User: How can a nanobody grip a site made of β-strands and loops, where backbone groups need hydrogen-bond partners and greasy side chains lie beside charged ones? The target is the curli assembly protein CsgC from Burkholderiaceae.

Target sequence: MLIADSNPAVWFDANSNQSQVVVVPYVEWAREARLEYQLNVVNSGRTGTSNVSQGGTLSVSPGRPQAVSTVRVTPQVGGSCEVDLTLREGDKEIGRYSYDCTAKK

Starting nanobody: EVQLVESGGGLVQAGGSLRLFCAASGFTVSSYPMAWLRQAPGKRREWVALISRSGNLTYADSVKDRFTISRDNAKNTVSLQMNSLKPEDTAIYFCARPGLDEPRLWGQGTQVTVSS

Model: It has to cover the nonpolar surface while satisfying the polar groups it buries. The structures and outcomes here all come from a prediction model, with no binding measured. Numbering is sequential along each chain and follows no antibody scheme.

In the starting design, CDR2 lies along the target strand from Ala9 to Ala14, and the binder's Pro33, Ser52 and Pro98 gather around the target's Trp11. Framework residues Arg44, Arg45 and Trp47 meet the loop just before that strand.

User: The starting design is the running best for now. What does the mutation L50G do in CDR2?

Model: It ranks far worse. The binder's Leu50 packs against the target's Ala9, and with glycine the model cannot place the nanobody reliably. Removing the side chain probably leaves a hollow against the strand.

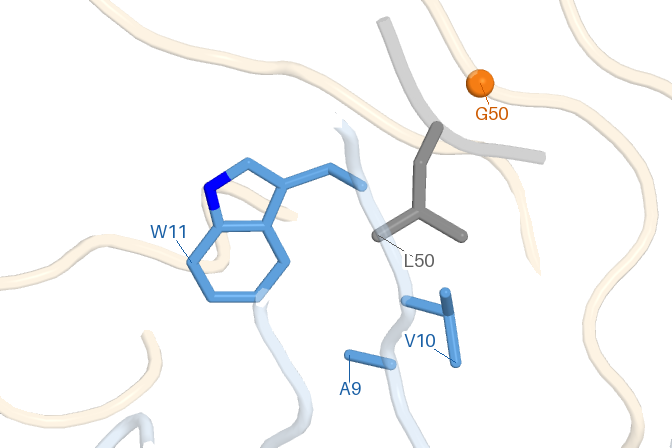
L50G is shown near the target's Ala9, Val10 and Trp11, with the old side chain gray, the new one orange and target residues blue. Only one of the repeated predictions is pictured each time, with dashes for its possible hydrogen bonds; a bond that most other predictions lack is treated as absent in the text.

User: How about N56W, further along CDR2?

Model: This also ranks far worse. The binder's Asn56 rests on the target's Phe12 and Tyr99. Tryptophan might seem a natural partner for those rings, but no dependable complex emerges, perhaps because the rigid indole is too large for the space.

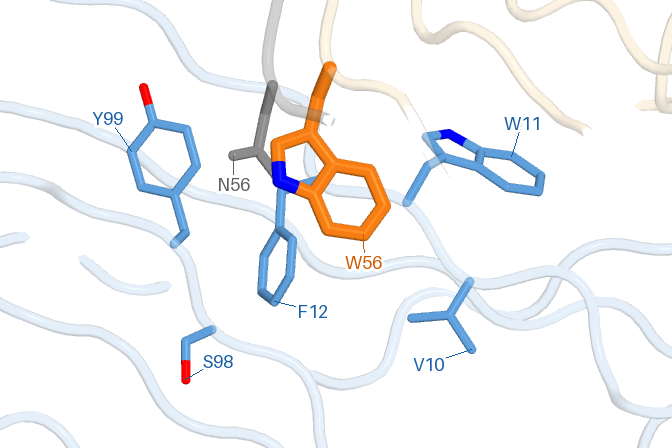
N56W is shown with the target's Val10, Trp11, Phe12, Ser98 and Tyr99.

User: What if S52W and N56T go in together?

Model: The pair ranks far worse, and the docking becomes uncertain. Besides replacing Asn56, it removes the binder's Ser52, which lies against the target's Trp11 and hydrogen-bonds to the Phe12 backbone. Either mutation could be responsible.

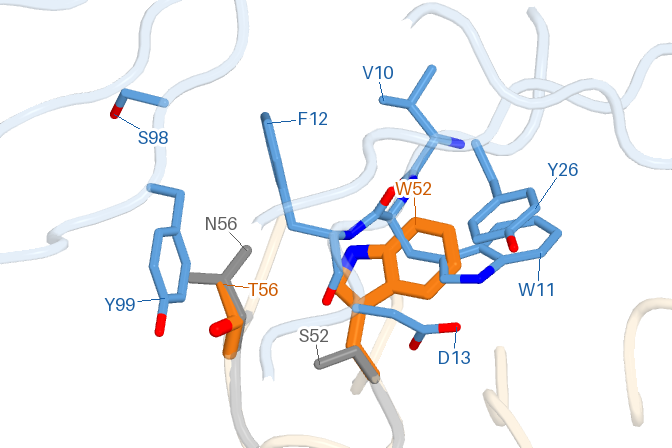
S52W and N56T are laid onto the earlier design's pose, near target residues including Trp11, Phe12 and Tyr99.

User: And S52T alone?

Model: Even that ranks far worse. Threonine keeps a hydroxyl that could in principle reach the target's Phe12 backbone, yet the model settles on no clear arrangement. The added methyl may crowd the target's Trp11 or turn the hydroxyl away.

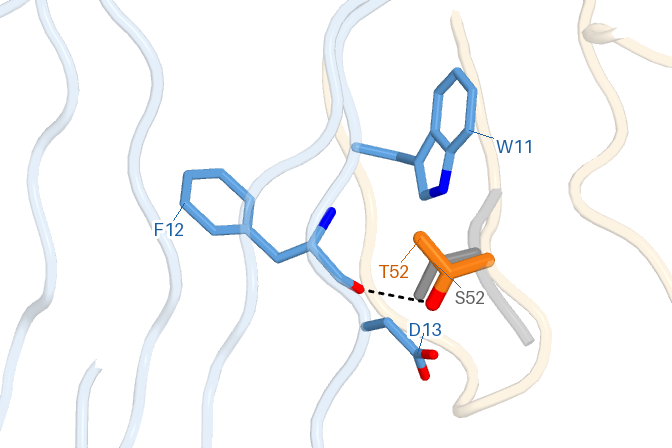
S52T is shown beside the target's Trp11, Phe12 and Asp13.

User: The next step combines T58A in CDR2 with P98L in CDR3. How does it fare?

Model: It ranks worse, with no trustworthy placement. The binder's Thr58 hydrogen-bonds to the target's Val10 backbone and packs on Tyr97, while the binder's Pro98 leans on Trp11. Alanine cannot make that side-chain bond, and leucine frees a backbone that proline restrains, but their effects cannot be separated.

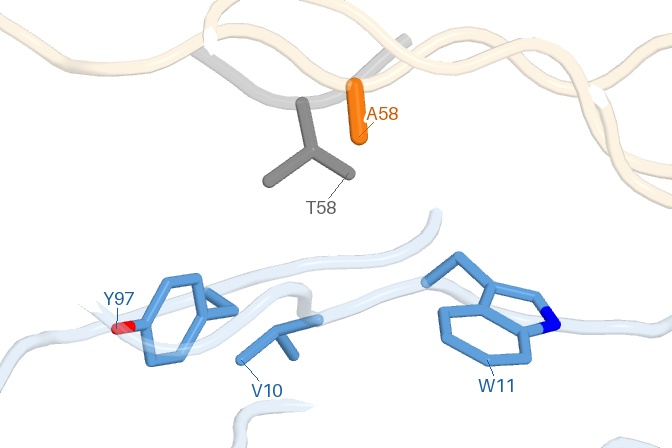
T58A is shown with the target's Val10, Trp11 and Tyr97.

User: What happens with S52Y?

Model: Tyrosine ranks far worse, and the binding mode is again unresolved. Its hydroxyl sits at the far end of a ring, poorly placed to inherit serine's bond to the target's Phe12 backbone. Together with the threonine result, this suggests very little room beside the target's Trp11.

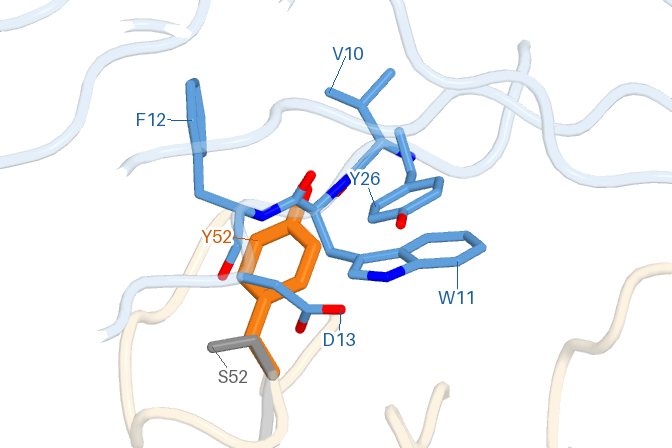
S52Y is laid onto the earlier design's pose, near target residues including Trp11, Phe12 and Tyr26.

User: What about L57E, also in CDR2?

Model: That ranks better and becomes the running best. The binder's Leu57 has no lasting contact with the target, and glutamate only grazes the target's Ser98. Elsewhere, the binder's Arg45 gains packing on the target's Asp5, and Leu50 on Val10. The benefit may be indirect, since the new side chain's own contacts do not explain it.

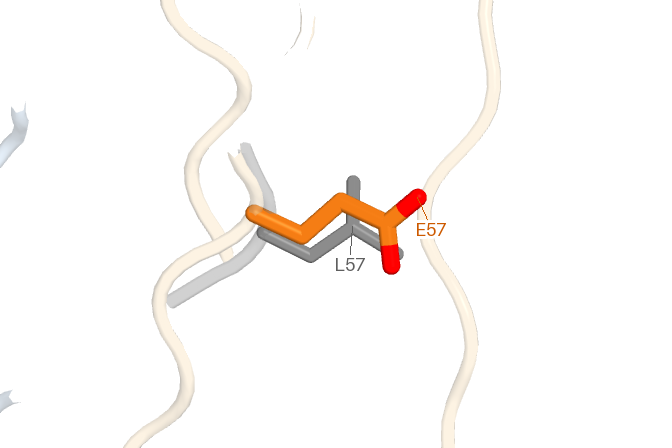
L57E is shown with no target residue close enough to be drawn.

User: With Glu57 carried forward, how does T58D do?

Model: It ranks far worse. In the running best, the binder's Thr58 bonds to the target's Val10 backbone and packs against Val10 and Tyr97. Aspartate gives no reliable complex. It normally cannot donate a hydrogen bond, and it probably forces a charge into a partly nonpolar spot.

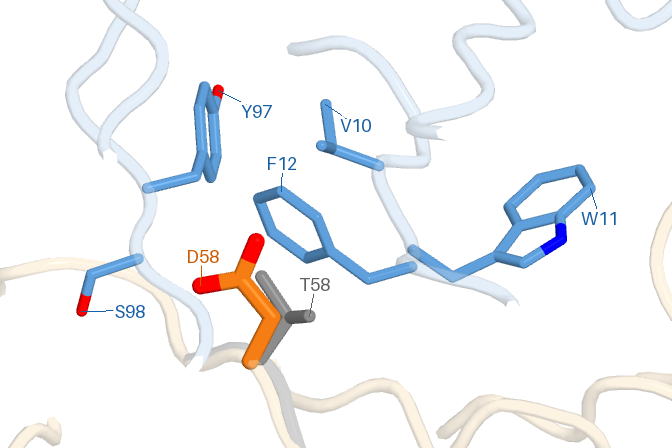
T58D is laid onto the earlier design's pose, near target residues including Val10, Phe12 and Tyr97.

User: And L50R?

Model: Arginine ranks far worse, leaving the nanobody's position in doubt. The binder's Leu50 now covers the target's Ala9, Val10 and Trp11, a patch with no acidic side chain to offset a buried positive charge. Taken with glycine, this points to a need for moderate nonpolar bulk.

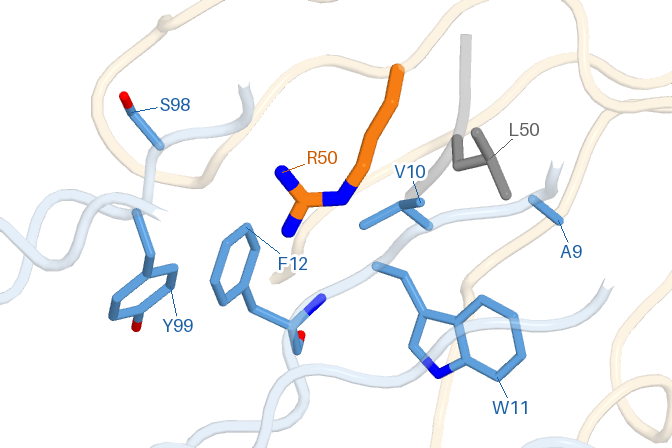
L50R is shown with target residues including Ala9, Val10 and Trp11.

User: What does E57F change?

Model: The design ranks about the same, so Glu57 stays. Phenylalanine likewise just brushes the target's Ser98, though the binder's Leu50 loses its packing on Val10. Since such different side chains fare alike, the earlier gain is unlikely to depend on glutamate's charge.

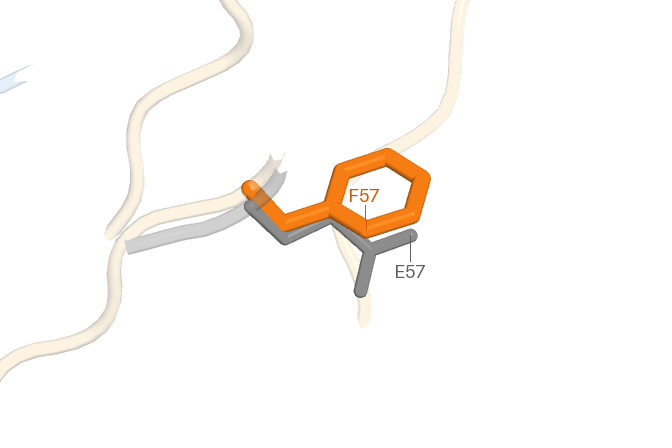
E57F is shown with no target residue near enough to appear.

User: How do S54Q in CDR2 and G99S in CDR3 fare together?

Model: They rank about level with the running best and are not kept. The binder's Gln54 preserves serine's packing and hydrogen bond at the target's Ala14 and also reaches Asp13. The binder's Gly99 only skims the target's Glu28, Gly63 and Pro65, whereas Ser99 forms a backbone hydrogen bond to Glu28. Meanwhile, the binder's Ser52 loses its packing on Trp11, so gains and losses may cancel.

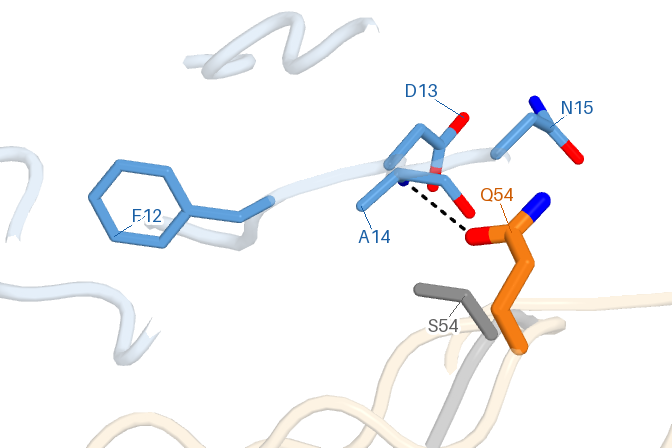
S54Q is shown with the target's Phe12, Asp13, Ala14 and Asn15.

User: What about T58S?

Model: It ranks far worse. Serine keeps the hydrogen bond to the target's Val10 backbone but loses threonine's packing on Val10 and Tyr97, and the binder's Leu50 also slips off Val10. The hydroxyl alone seems insufficient, with threonine's methyl probably filling out a small nonpolar cluster.

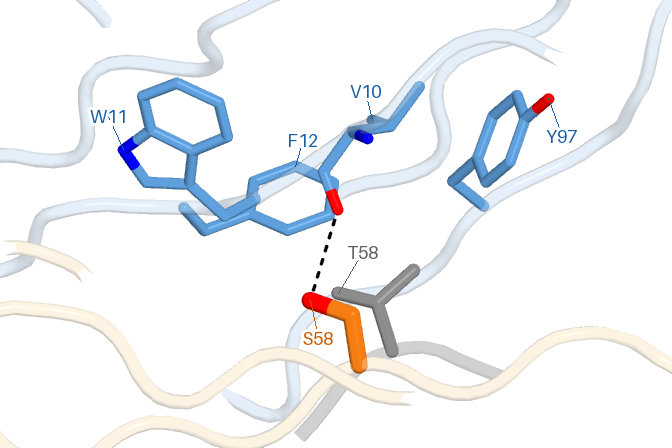
T58S is shown with the target's Val10, Trp11, Phe12 and Tyr97.

User: And G99N by itself?

Model: This step ranks worse. Asparagine makes only glancing contact with the target's Trp11, Glu28 and Pro65, much as glycine does with its neighbours. Elsewhere, the binder's Arg45 loses both its salt bridge and its packing with the target's Asp5. That may account for the drop, though the contacts do not show how the effect travels.

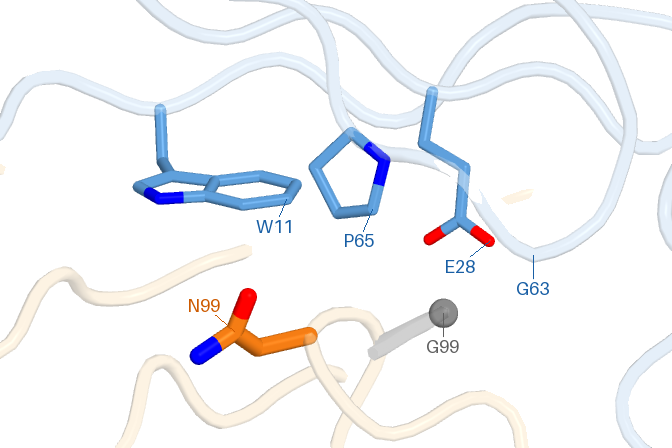
G99N is shown with the target's Trp11, Glu28, Gly63 and Pro65.

User: Over in CDR1, what does P33W do?

Model: It ranks far worse. The binder's Pro33 sets its compact ring against the target's Trp11, and with tryptophan there the model finds no convincing fit. The larger ring probably competes for space that Trp11 already occupies.

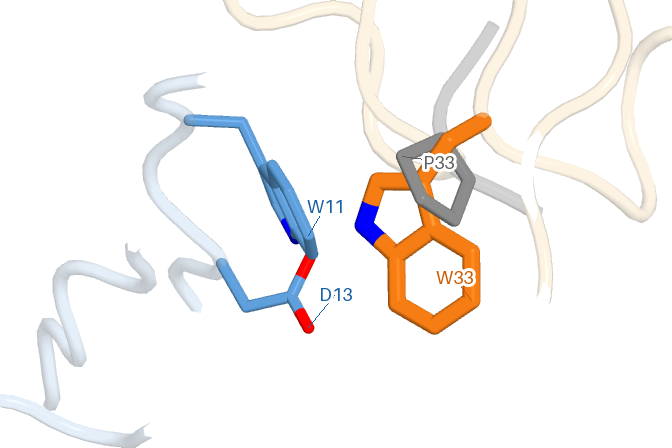
P33W is shown beside the target's Trp11 and Asp13.

User: What comes of P98Y with D101S, both in CDR3?

Model: The pair ranks better and joins Glu57 in the running best. Where the binder's Pro98 touches only the target's Trp11, tyrosine spreads across Ala9, Trp11 and Glu28. The binder's position 101 has no persistent contact as either aspartate or serine.

The binder's Leu100 also gains packing on the target's Tyr26, and Trp47 on Tyr97, while Trp47 lets go of Asp5 and Arg45 stops packing on it. Tyrosine's broad face is a plausible cause of the gain, but removing the charge at 101 could contribute.

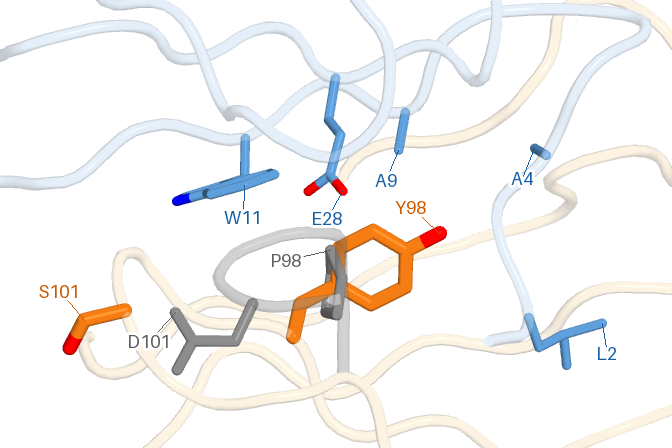
P98Y and D101S are shown with the target's Leu2, Ala4, Ala9, Trp11 and Glu28.

User: From there, how does Y98V do?

Model: Valine ranks far worse, so the binder keeps Tyr98. The shorter side chain still meets the target's Trp11 but no longer reaches Ala9 or Glu28. The binder's Trp47 trades packing on Tyr97 for Asn7, and Leu50 picks up Ala9. Because Ser101 is unchanged, tyrosine itself matters in this design, probably through its reach.

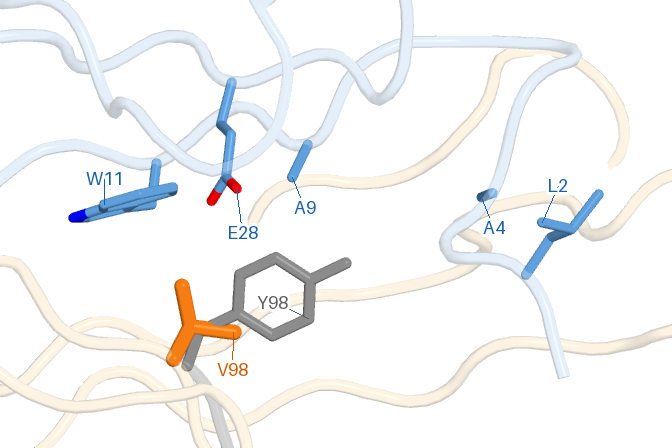
Y98V is shown with the target's Leu2, Ala4, Ala9, Trp11 and Glu28.

User: What about N56I?

Model: It ranks better and is carried forward. By this point the binder's Asn56 packs only on the target's Tyr99, whereas isoleucine touches Phe12, Ala14 and Tyr99. The binder also gains packing of Arg44 on Ile3 and Ser52 on Trp11, plus a hydrogen bond from Ser54 to the Ala14 backbone. A medium-sized hydrocarbon seems to suit a patch where tryptophan may be too bulky.

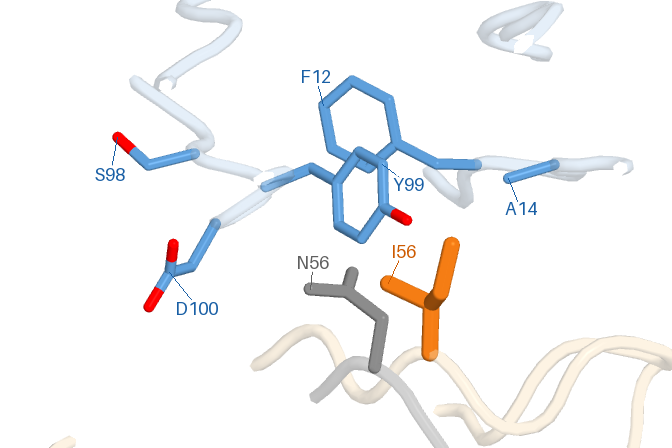
N56I is shown with the target's Phe12, Ala14, Ser98, Tyr99 and Asp100.

User: Which design comes out on top, and what does this target want from a binder?

Model: The best carries N56I, L57E, P98Y and D101S. It ranks far better than the start, and its interface is predicted with confidence.

Final sequence: EVQLVESGGGLVQAGGSLRLFCAASGFTVSSYPMAWLRQAPGKRREWVALISRSGIETYADSVKDRFTISRDNAKNTVSLQMNSLKPEDTAIYFCARYGLSEPRLWGQGTQVTVSS

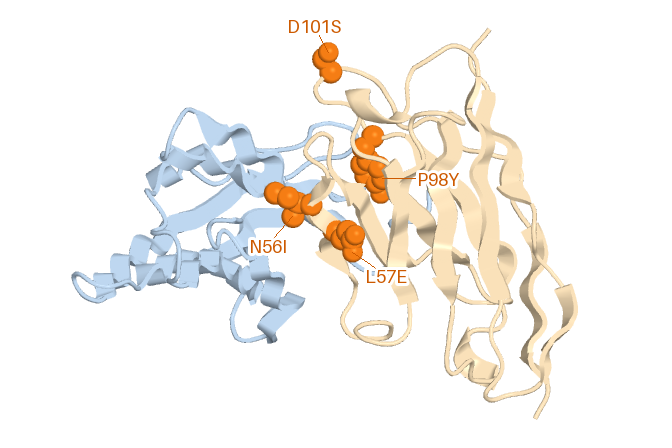
The whole final complex is shown with the target pale blue, the binder pale orange and the side chains that differ from the start as orange spheres.

The predictions favor a close fit along the target strand from Ala9 to Ala14. Around the target's Trp11, they prefer compact Pro33 and Ser52, nonpolar Leu50 and the broad ring of Tyr98 on the binder. The binder's Ser52 and Thr58 supply hydroxyls to the strand's backbone, with Thr58 apparently needing its methyl too, and Ile56 covers the target's Phe12, Ala14 and Tyr99.

Around this core, the binder's Trp47 packs on the target's Pro8, Ala9 and Tyr97, Arg45 and Arg104 pair with Asp5, and Arg53 pairs with Asp13, although no step mutates these residues. The binder's position 57 accepts glutamate or phenylalanine about equally.

On the binder, the predictions argue against enlarging Ser52, placing tryptophan at 33 or 56, putting arginine at 50, aspartate at 58 or asparagine at 99, and trimming Leu50, Thr58 or Tyr98.